The target is a site-specific integrase from Gammaproteobacteria, or possibly one domain of it: MSKSPFIESIRNVLRTKRYSLKTEKAYLYWVRKFIYFHQKRHPAQLREAAIEQFLTHLAVEAKVSPLTQNQALCALIFMYRHVLNVELEHMQFQFAKTPK

The starting binder is a nanobody of 118 residues: QVQLQESGGGLVQAGGSLRLSCAASGTILPDSTNGWYRQAPGKEREFVATIISATGTNYADSVKGRFTISRDNAKNTVYLQMNSLKPEDTAVYYCAVSLDVFSAYEYWGQGTQVTVSS

Computed backbone of the complex, before any changes:
Amino acid sequence: MSKSPFIESIRNVLRTKRYSLKTEKAYLYWVRKFIYFHQKRHPAQLREAAIEQFLTHLAVEAKVSPLTQNQALCALIFMYRHVLNVELEHMQFQFAKTPK
Amino acid sequence: QVQLQESGGGLVQAGGSLRLSCAASGTILPDSTNGWYRQAPGKEREFVATIISATGTNYADSVKGRFTISRDNAKNTVYLQMNSLKPEDTAVYYCAVSLDVFSAYEYWGQGTQVTVSS
Repeated sequence: MSKSPFIESIRNVLRTKRYSLKTEKAYLYWVRKFIYFHQKRHPAQLREAAIEQFLTHLAVEAKVSPLTQNQALCALIFMYRHVLNVELEHMQFQFAKTPK
Repeated sequence: QVQLQESGGGLVQAGGSLRLSCAASGTILPDSTNGWYRQAPGKEREFVATIISATGTNYADSVKGRFTISRDNAKNTVYLQMNSLKPEDTAVYYCAVSLDVFSAYEYWGQGTQVTVSS
């Protein structure tokens, strides 16, 4: 079976930490979206600015809810902290607006 | 197209150490993921270690704490430092590369034999 070793490493870490299948699917969804947003650049080559740009895009252009944007943020923090073993600095991005 | 060549295998006493090298032809892009796998006779090929970045490494539970994967991008070479070797580590060791974030391991080396005597 042809599977990306990078994507599988994220899945394996999530399972080792006993995340639910629902959370696993959500986190992998956001990781893939983030990668495609950055022209399929490897997340190991990206840092806080790339995360900020993506989250601002979600808020401003995709107009996702605050809960959805926070889910995306959590997925990316998980990937960087636990899979890439990178500490992230404080980030600034446009927050999603509460839906009406 | 990438060609991979493993080296550094051999016979070693239990408790000993070996360092395997995997030299790649041509330039490997920074977006590559490298891995080591092993296969003992009559067994399926099993995962040993993966390197995504200098800090992004993962290991099989059976080797964690004993083996270290590293990469020298300037030399297009991936290493597997194997310490505290056990007879159970006896296998042919293969290196592999995935050239981009969504690709499977597309290129594999010919393998190098590691034999750990008790």

Residues are numbered sequentially along each chain, not by an antibody scheme. At the start, the binder's CDR3 covers the target's N-terminal segment, including Pro5, Phe6 and Ile7, and reaches Ile35 and Tyr36 on a helix. CDR1 meets the target's Pro5, His42 and Gln45, while CDR2 lies against Phe6, Leu84 and Asn85.

All structures and outcomes here are computed predictions, untested by experiment. Each candidate is made from, and compared with, the template: the best design up to that point. Mutated positions always belong to the binder.

## Candidate 1

Changing proline 30 to leucine and tyrosine 105 to arginine sharply lowers predicted affinity. In the template, Pro30 in CDR1 hydrogen-bonds through its backbone to the target's Gln45, and Tyr105 in CDR3 rests against the target's Pro5. The candidate has no reliable pose, so its contacts are unknown. Losing either proline's rigidity or an aromatic partner for Pro5 could be responsible.

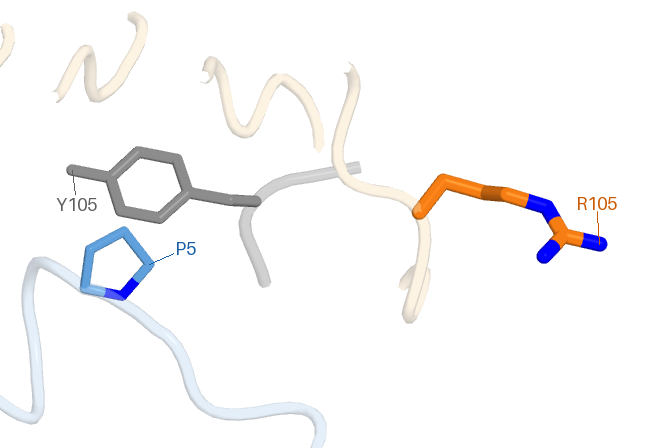
Tyrosine 105 to arginine, overlaid on the earlier pose, with the old side chain gray, the new one orange and the target's Pro5 blue. Only one of the repeated predictions is pictured each time, with dashes for its possible hydrogen bonds; the text follows the consensus of the predictions, so the two can differ.

## Candidate 2

Were the binder to take on threonine 55 to isoleucine and tyrosine 105 to glycine, the predicted result would be a large loss of binding. Thr55 in CDR2 hydrogen-bonds to the target's Leu84 backbone, using a hydroxyl that isoleucine lacks. Glycine leaves no side chain to cover the target's Pro5. Either could matter, but the complex is too uncertain to tell.

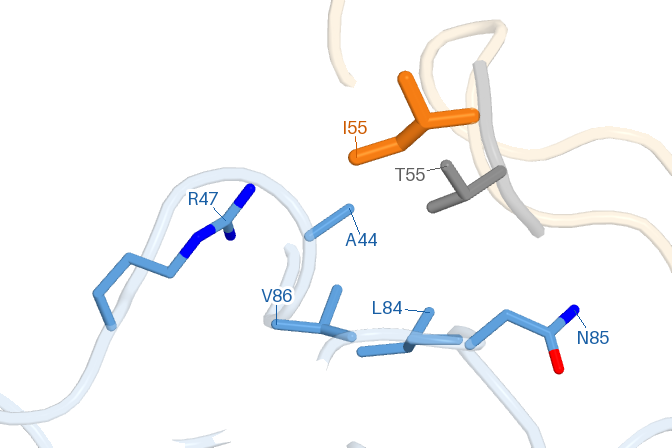
Threonine 55 to isoleucine, near the target's Leu84, Asn85 and Val86.

## Candidate 3

For threonine 57 to proline with alanine 104 to serine, the predicted direction of binding is steeply downward. Thr57 only grazes the target's Asn85, while Ala104 lies against its Ser2 and Lys3. No dependable pose emerges, and these modest contacts explain little. Proline may distort the backbone at the end of CDR2.

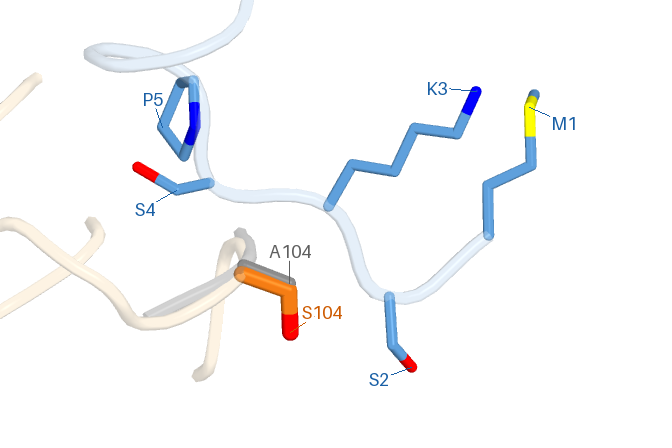
Alanine 104 to serine, beside target residues Met1 to Pro5.

## Candidate 4

Together, serine 98 to aspartate and valine 101 to glycine push predicted binding far downward. Ser98 touches the target's Pro5. Val101 sits centrally, against the target's Phe6, Ile35 and His42, with a backbone hydrogen bond to Ser4. The new pose is unreliable, but glycine would plausibly empty this pocket, while aspartate would put a charge beside a nonpolar ring.

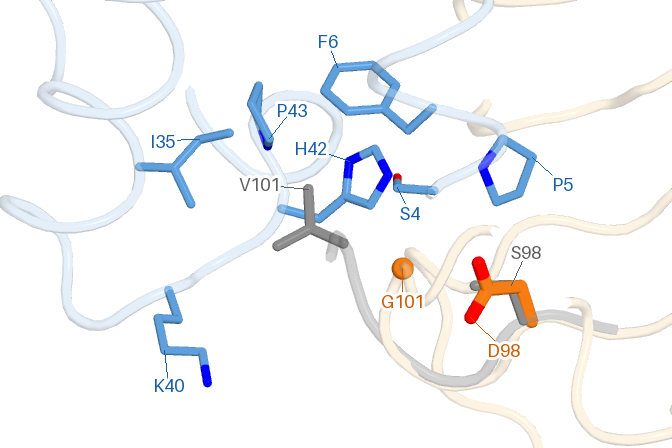
Valine 101 to glycine and serine 98 to aspartate, overlaid on the earlier pose near the target's Pro5, Phe6, Ile35 and His42.

## Candidate 5

Carrying glycine 56 to asparagine and serine 103 to glycine, the binder is predicted to hold the target more weakly than the template does. Position 103 stays peripheral. Gly56 only skims the target, whereas Asn56 hydrogen-bonds to its Val83 backbone. The binder's Asp100 also gains a salt bridge to Lys40, and Phe102 reaches Arg32.

However, the binder's Ile52 loses the target's Leu84, and Thr55 no longer nestles against Asn85. New bonds may not repay disturbed packing nearby.

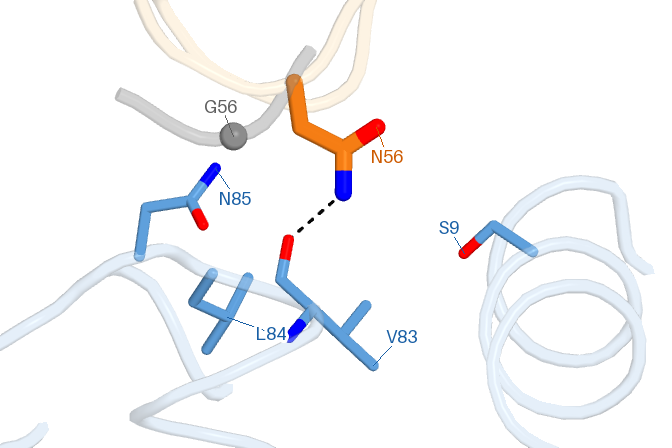
Glycine 56 to asparagine, beside the target's Val83, Leu84 and Asn85.

## Candidate 6

Changing proline 30 to tyrosine and glycine 56 to aspartate greatly lowers predicted affinity. The model cannot place this binder with confidence, so the fate of Pro30's bond to the target's Gln45 is unknown. Aspartate may be a poor neighbour for the target's backbone carbonyls around Val83, though the bulky tyrosine could also contribute.

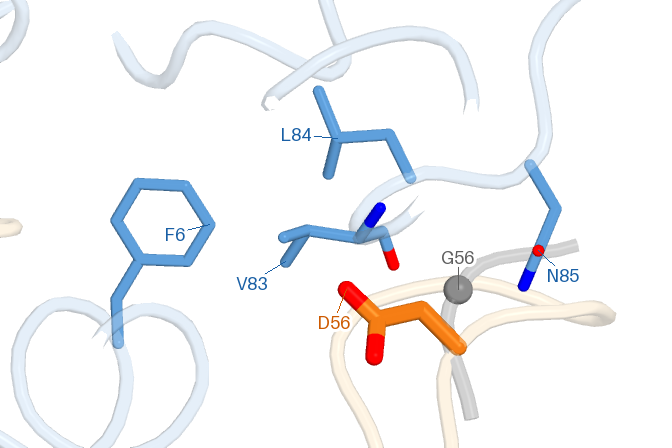
Glycine 56 to aspartate, near the target's Phe6, Val83, Leu84 and Asn85.

## Candidate 7

With isoleucine 52 to proline and serine 103 to valine, the expected result is a large loss of binding. Ile52 bridges the target's hydrophobic Phe6 and Leu84, while Ser103 is marginal. No trustworthy pose remains. Proline is shorter and cannot donate a backbone hydrogen bond, so it may upset both that bridge and the shape of CDR2.

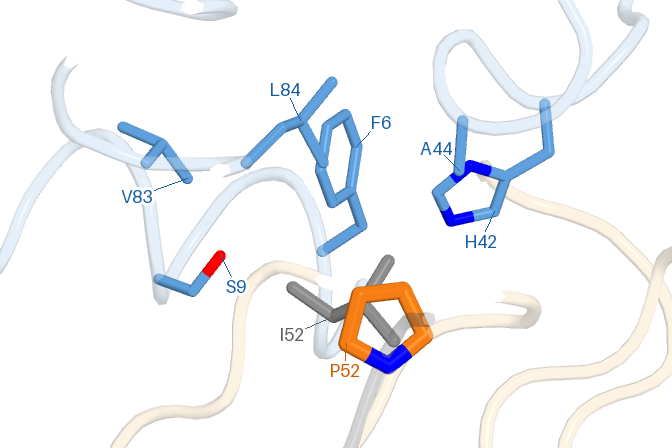
Isoleucine 52 to proline, near the target's Phe6, Ser9, His42 and Leu84.

## Candidate 8

For threonine 55 to arginine with phenylalanine 102 to leucine, the predicted direction of binding is upward. Arg55 keeps the backbone hydrogen bond to the target's Asn85, but gives up threonine's packing there and its bond to Leu84. Leu102 retains phenylalanine's contacts with the target's Ile7, Ile35 and Tyr36 while releasing Lys40, which now forms a salt bridge with the binder's Asp100. The binder's Ile52 adds contact with Ser9 and a backbone hydrogen bond to His42.

The smaller leucine may fill the hydrophobic patch while letting its neighbours settle, although neither mutation is tested alone. Both are carried forward into the new template.

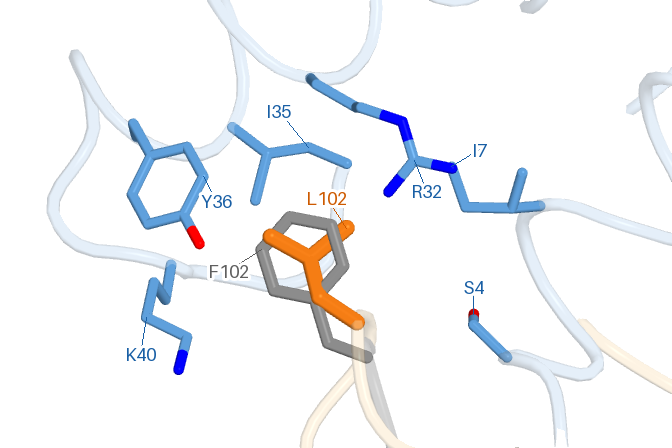
Phenylalanine 102 to leucine, among the target's Ile7, Ile35, Tyr36 and Lys40.

## Candidate 9

Together, valine 101 to methionine and tyrosine 105 to isoleucine push predicted binding far downward. Met101 keeps valine's contacts and extends to the target's Lys40, Arg41 and Pro43. Ile105 still meets the target's Pro5, but the binder's Ala104 loses Lys3. Wider contact evidently does not ensure a better fit: methionine may crowd the pocket, or isoleucine may cover Pro5 less well than a flat ring.

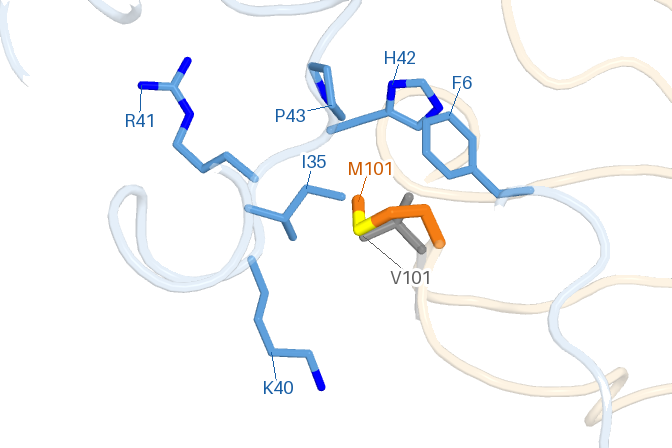
Valine 101 to methionine, with the target's Phe6, Ile35 and Lys40 to Pro43.

## Candidate 10

Carrying glycine 56 to serine and serine 98 to tyrosine, the binder forms a weaker predicted interaction than the template. Ser56 hydrogen-bonds to the target's Val83 backbone and touches Leu84, which the binder's Ile52 loses. Tyr98 keeps serine's contact with the target's Pro5, but the binder's Thr33 loses its own. Each larger side chain seems to displace an existing contact.

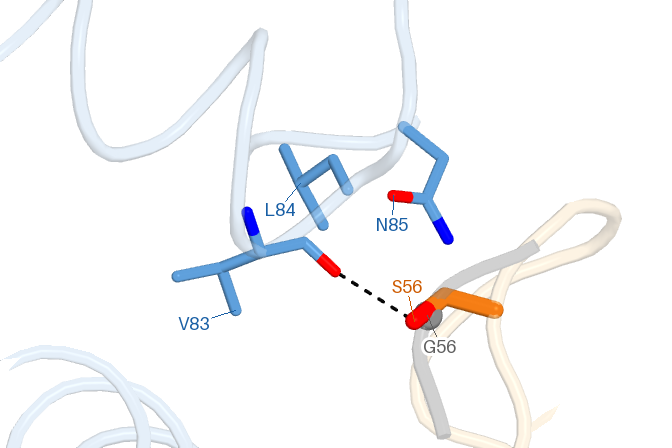
Glycine 56 to serine, beside the target's Val83, Leu84 and Asn85.

## Candidate 11

Changing serine 53 to asparagine and glycine 56 to phenylalanine sharply lowers predicted affinity. Both original residues sit at the fringe of contact with the target's Leu84, and the candidate has no credible pose. A lightly touching residue does not necessarily have room to grow, and this part of CDR2 may be too cramped for the added bulk.

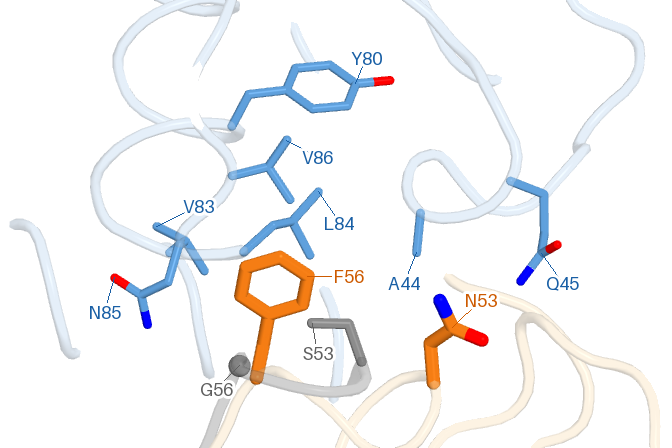
Glycine 56 to phenylalanine and serine 53 to asparagine, overlaid on the earlier pose near the target's Ala44, Val83, Leu84 and Asn85.

## Candidate 12

Were the binder to take on glycine 56 to serine and valine 101 to isoleucine, predicted binding would stay about the same. Ser56 again engages the target's Val83 and Leu84, and the binder's Ile52 again loses Leu84. Ile101 preserves valine's contacts and adds the target's Pro43. A small gain in the pocket might offset a cost in CDR2, or both mutations might be neutral. The template is unchanged.

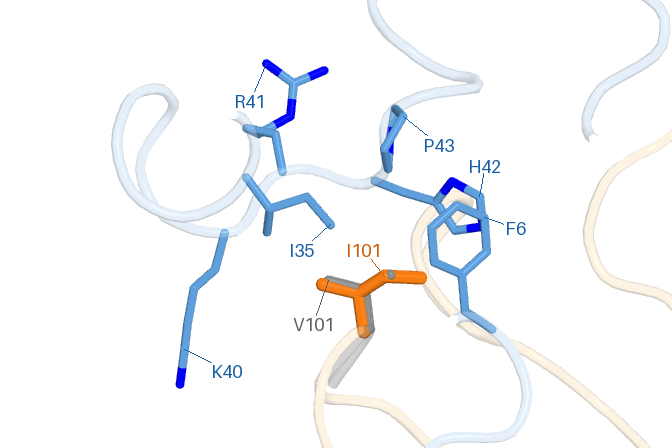
Valine 101 to isoleucine, with the target's Phe6, Ile35, His42 and Pro43.

## Candidate 13

For glycine 56 to asparagine with tyrosine 105 to tryptophan, the predicted direction of binding is downward. Trp105 stays on the target's Pro5 without finding new partners. Asn56 touches the target's Val83 and bonds to its backbone, while the binder's Ile52 loses both Ser9 and Leu84. This recurring trade suggests that a side chain at 56 pulls position 52 out of place.

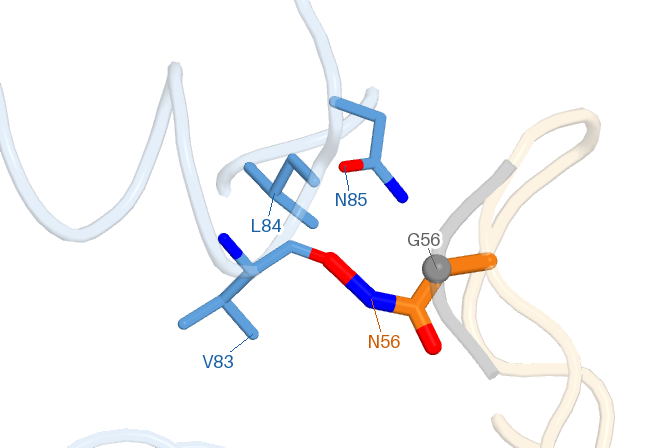
Glycine 56 to asparagine, next to the target's Val83, Leu84 and Asn85.

## Candidate 14

Together, serine 98 to glycine and leucine 102 to aspartate push predicted binding steeply downward. Glycine removes the side chain beside the target's Pro5, and aspartate offers a charge where leucine meets the target's Ile7, Ile35 and Tyr36. Stripping water from a carboxylate is costly on such a nonpolar surface. That is a likely cause, though there is no convincing pose to check it against.

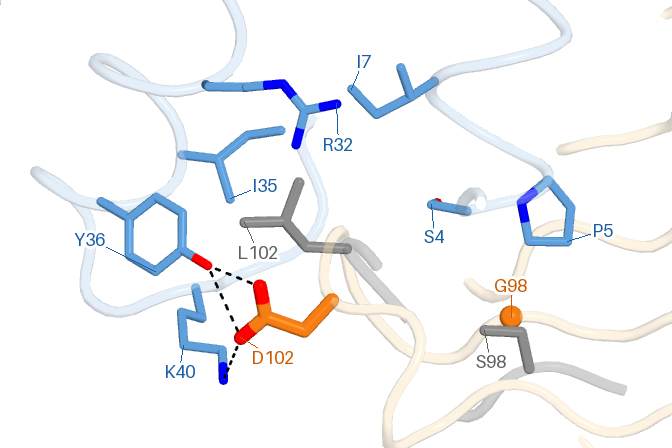
Leucine 102 to aspartate and serine 98 to glycine, near the target's Pro5, Ile7, Ile35 and Tyr36.

## Candidate 15

Carrying serine 103 to lysine and alanine 104 to leucine, the binder is expected to bind less tightly than the template. Lys103 remains at the margin, and Leu104 touches the target's Lys3 just as alanine does. The contacts do not explain the decline, although adding positive charge near that lysine could be unfavorable.

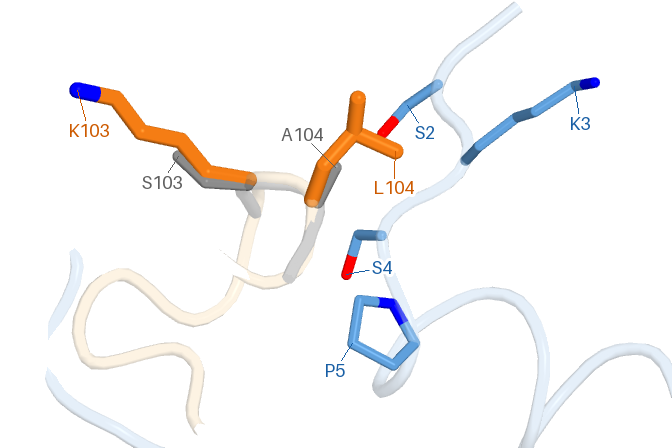
Alanine 104 to leucine and serine 103 to lysine, beside target residues Ser2 to Pro5.

## Candidate 16

Changing arginine 55 to methionine and glycine 56 to valine greatly lowers predicted affinity. Position 55 loses its backbone bond to the target's Asn85 and makes no lasting contact. Val56 meets the target's Ala44 instead of skimming Val83 to Asn85. The binder's Ile52 loses Leu84, while its Asp31 gains Arg41. CDR2 appears to shift, perhaps because branched valine cannot adopt glycine's backbone shape.

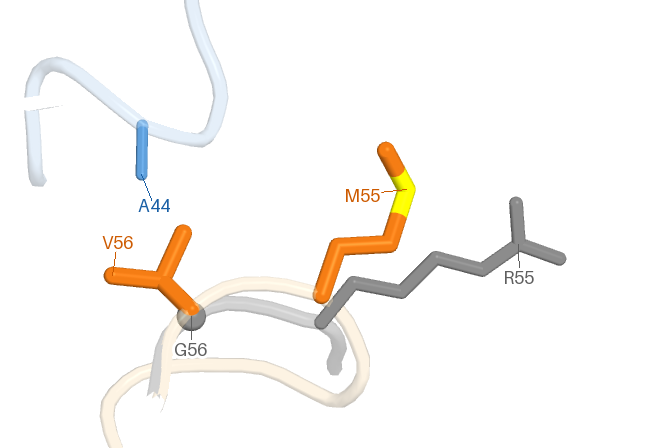
Glycine 56 to valine and arginine 55 to methionine near the target's Ala44, with the old binder overlaid on the new pose.

## Candidate 17

Were the binder to take on isoleucine 52 to valine and valine 101 to proline, the predicted result would be an improvement in binding. Val52 still bridges the target's Phe6 and Leu84, though it gives up Ser9 and the backbone bond to His42. Pro101 retains valine's contacts, including the backbone bond to the target's Ser4, and adds Lys40 and Pro43.

Nearby, the binder's Thr33 now hydrogen-bonds to His42, and Ser53 settles against Leu84 and bonds to its backbone, while Ala104 loses Lys3. Proline may stiffen CDR3 in a fitting shape, and the shorter valine may let CDR2 draw closer. Their contributions cannot be separated, and both enter the template.

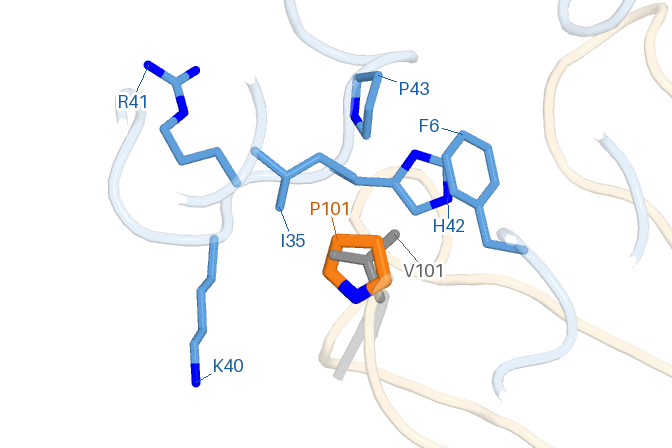
Valine 101 to proline, among the target's Phe6, Ile35, Lys40, His42 and Pro43.

## Candidate 18

For proline 30 to histidine with valine 52 to leucine, predicted binding is essentially level. His30 keeps the backbone bond to the target's Gln45 and adds side-chain hydrogen bonding and packing there. Leu52 holds the target's Phe6 and Leu84 and also reaches Ser9. The pair seems tolerated, but its extra contacts bring no clear benefit, and the template stays.

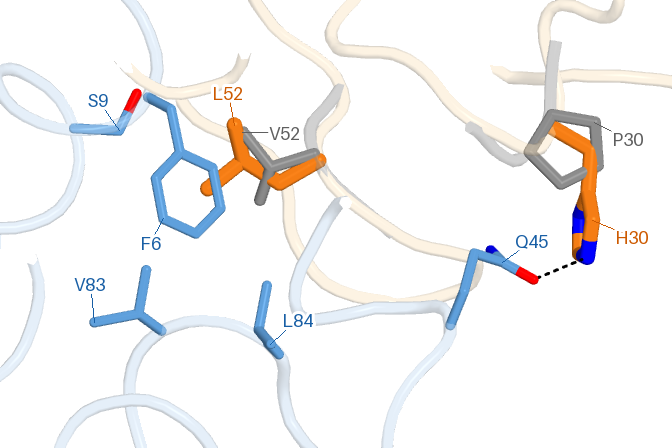
Valine 52 to leucine and proline 30 to histidine, with the target's Phe6, Ser9, Gln45 and Leu84.

## Candidate 19

Together, threonine 33 to glutamate and tyrosine 105 to phenylalanine push predicted binding downward. Phe105 remains on the target's Pro5. Glu33 also keeps Pro5 and reaches Phe6, but loses threonine's hydrogen bond to His42. The binder's Val52 parts from both Phe6 and Leu84, and Ser53 loses its bond to Leu84.

CDR1 gains a salt bridge from Asp31 to the target's Arg41, and Pro30 moves against Gln45. These apparently cannot compensate for what may be a charged glutamate intruding on the hydrophobic centre.

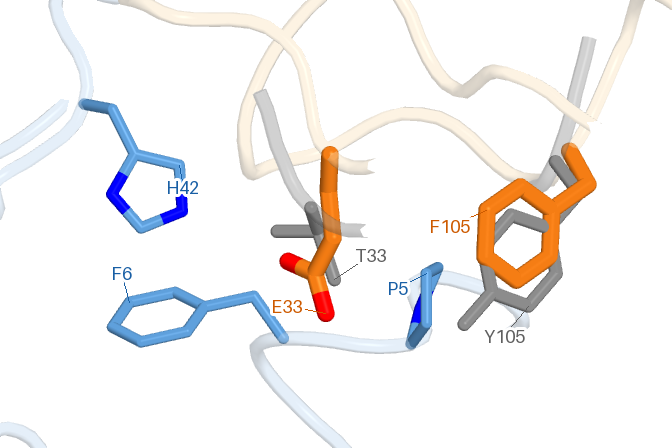
Threonine 33 to glutamate and tyrosine 105 to phenylalanine, near the target's Pro5, Phe6 and His42.

## What the target wants

The best design overall is candidate 17: QVQLQESGGGLVQAGGSLRLSCAASGTILPDSTNGWYRQAPGKEREFVATIVSARGTNYADSVKGRFTISRDNAKNTVYLQMNSLKPEDTAVYYCAVSLDPLSAYEYWGQGTQVTVSS

It carries isoleucine 52 to valine, threonine 55 to arginine, valine 101 to proline and phenylalanine 102 to leucine. It is predicted to bind far better than the starting nanobody, with a confidently modelled interface.

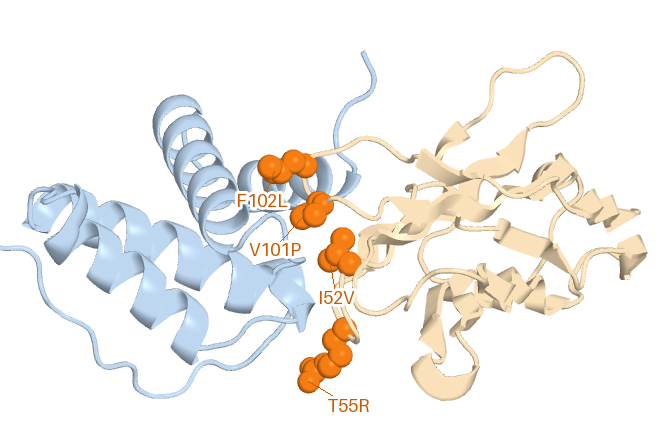
The final complex, with the target pale blue, the binder pale orange and the side chains that differ from the start as orange spheres.

The predictions favor compact hydrophobic side chains at the centre, though every mutation was judged as part of a pair. In the binder, proline at 101 fits among the target's Phe6, Ile35, His42 and Pro43. Leucine at 102 covers Ile7, Arg32, Ile35 and Tyr36, and an aliphatic residue such as valine at 52 bridges Phe6 and Leu84.

Around this core, they favor binder hydrogen bonds from Thr33 to the target's His42, from Ser53 to Leu84, and from the backbones of Pro30, Arg55 and Pro101 to Gln45, Asn85 and Ser4 respectively. The binder's Asp100 pairs with Lys40, while Ser98 and Tyr105 help enclose Pro5. Glycine is best kept at 56, where no replacement appears in an improved candidate.

The predictions argue against acidic residues at 33, 98 or 102, glycine or methionine at 101, proline at 52 or 57, and new peripheral contacts that come at the cost of position 52's hold on the target's Leu84.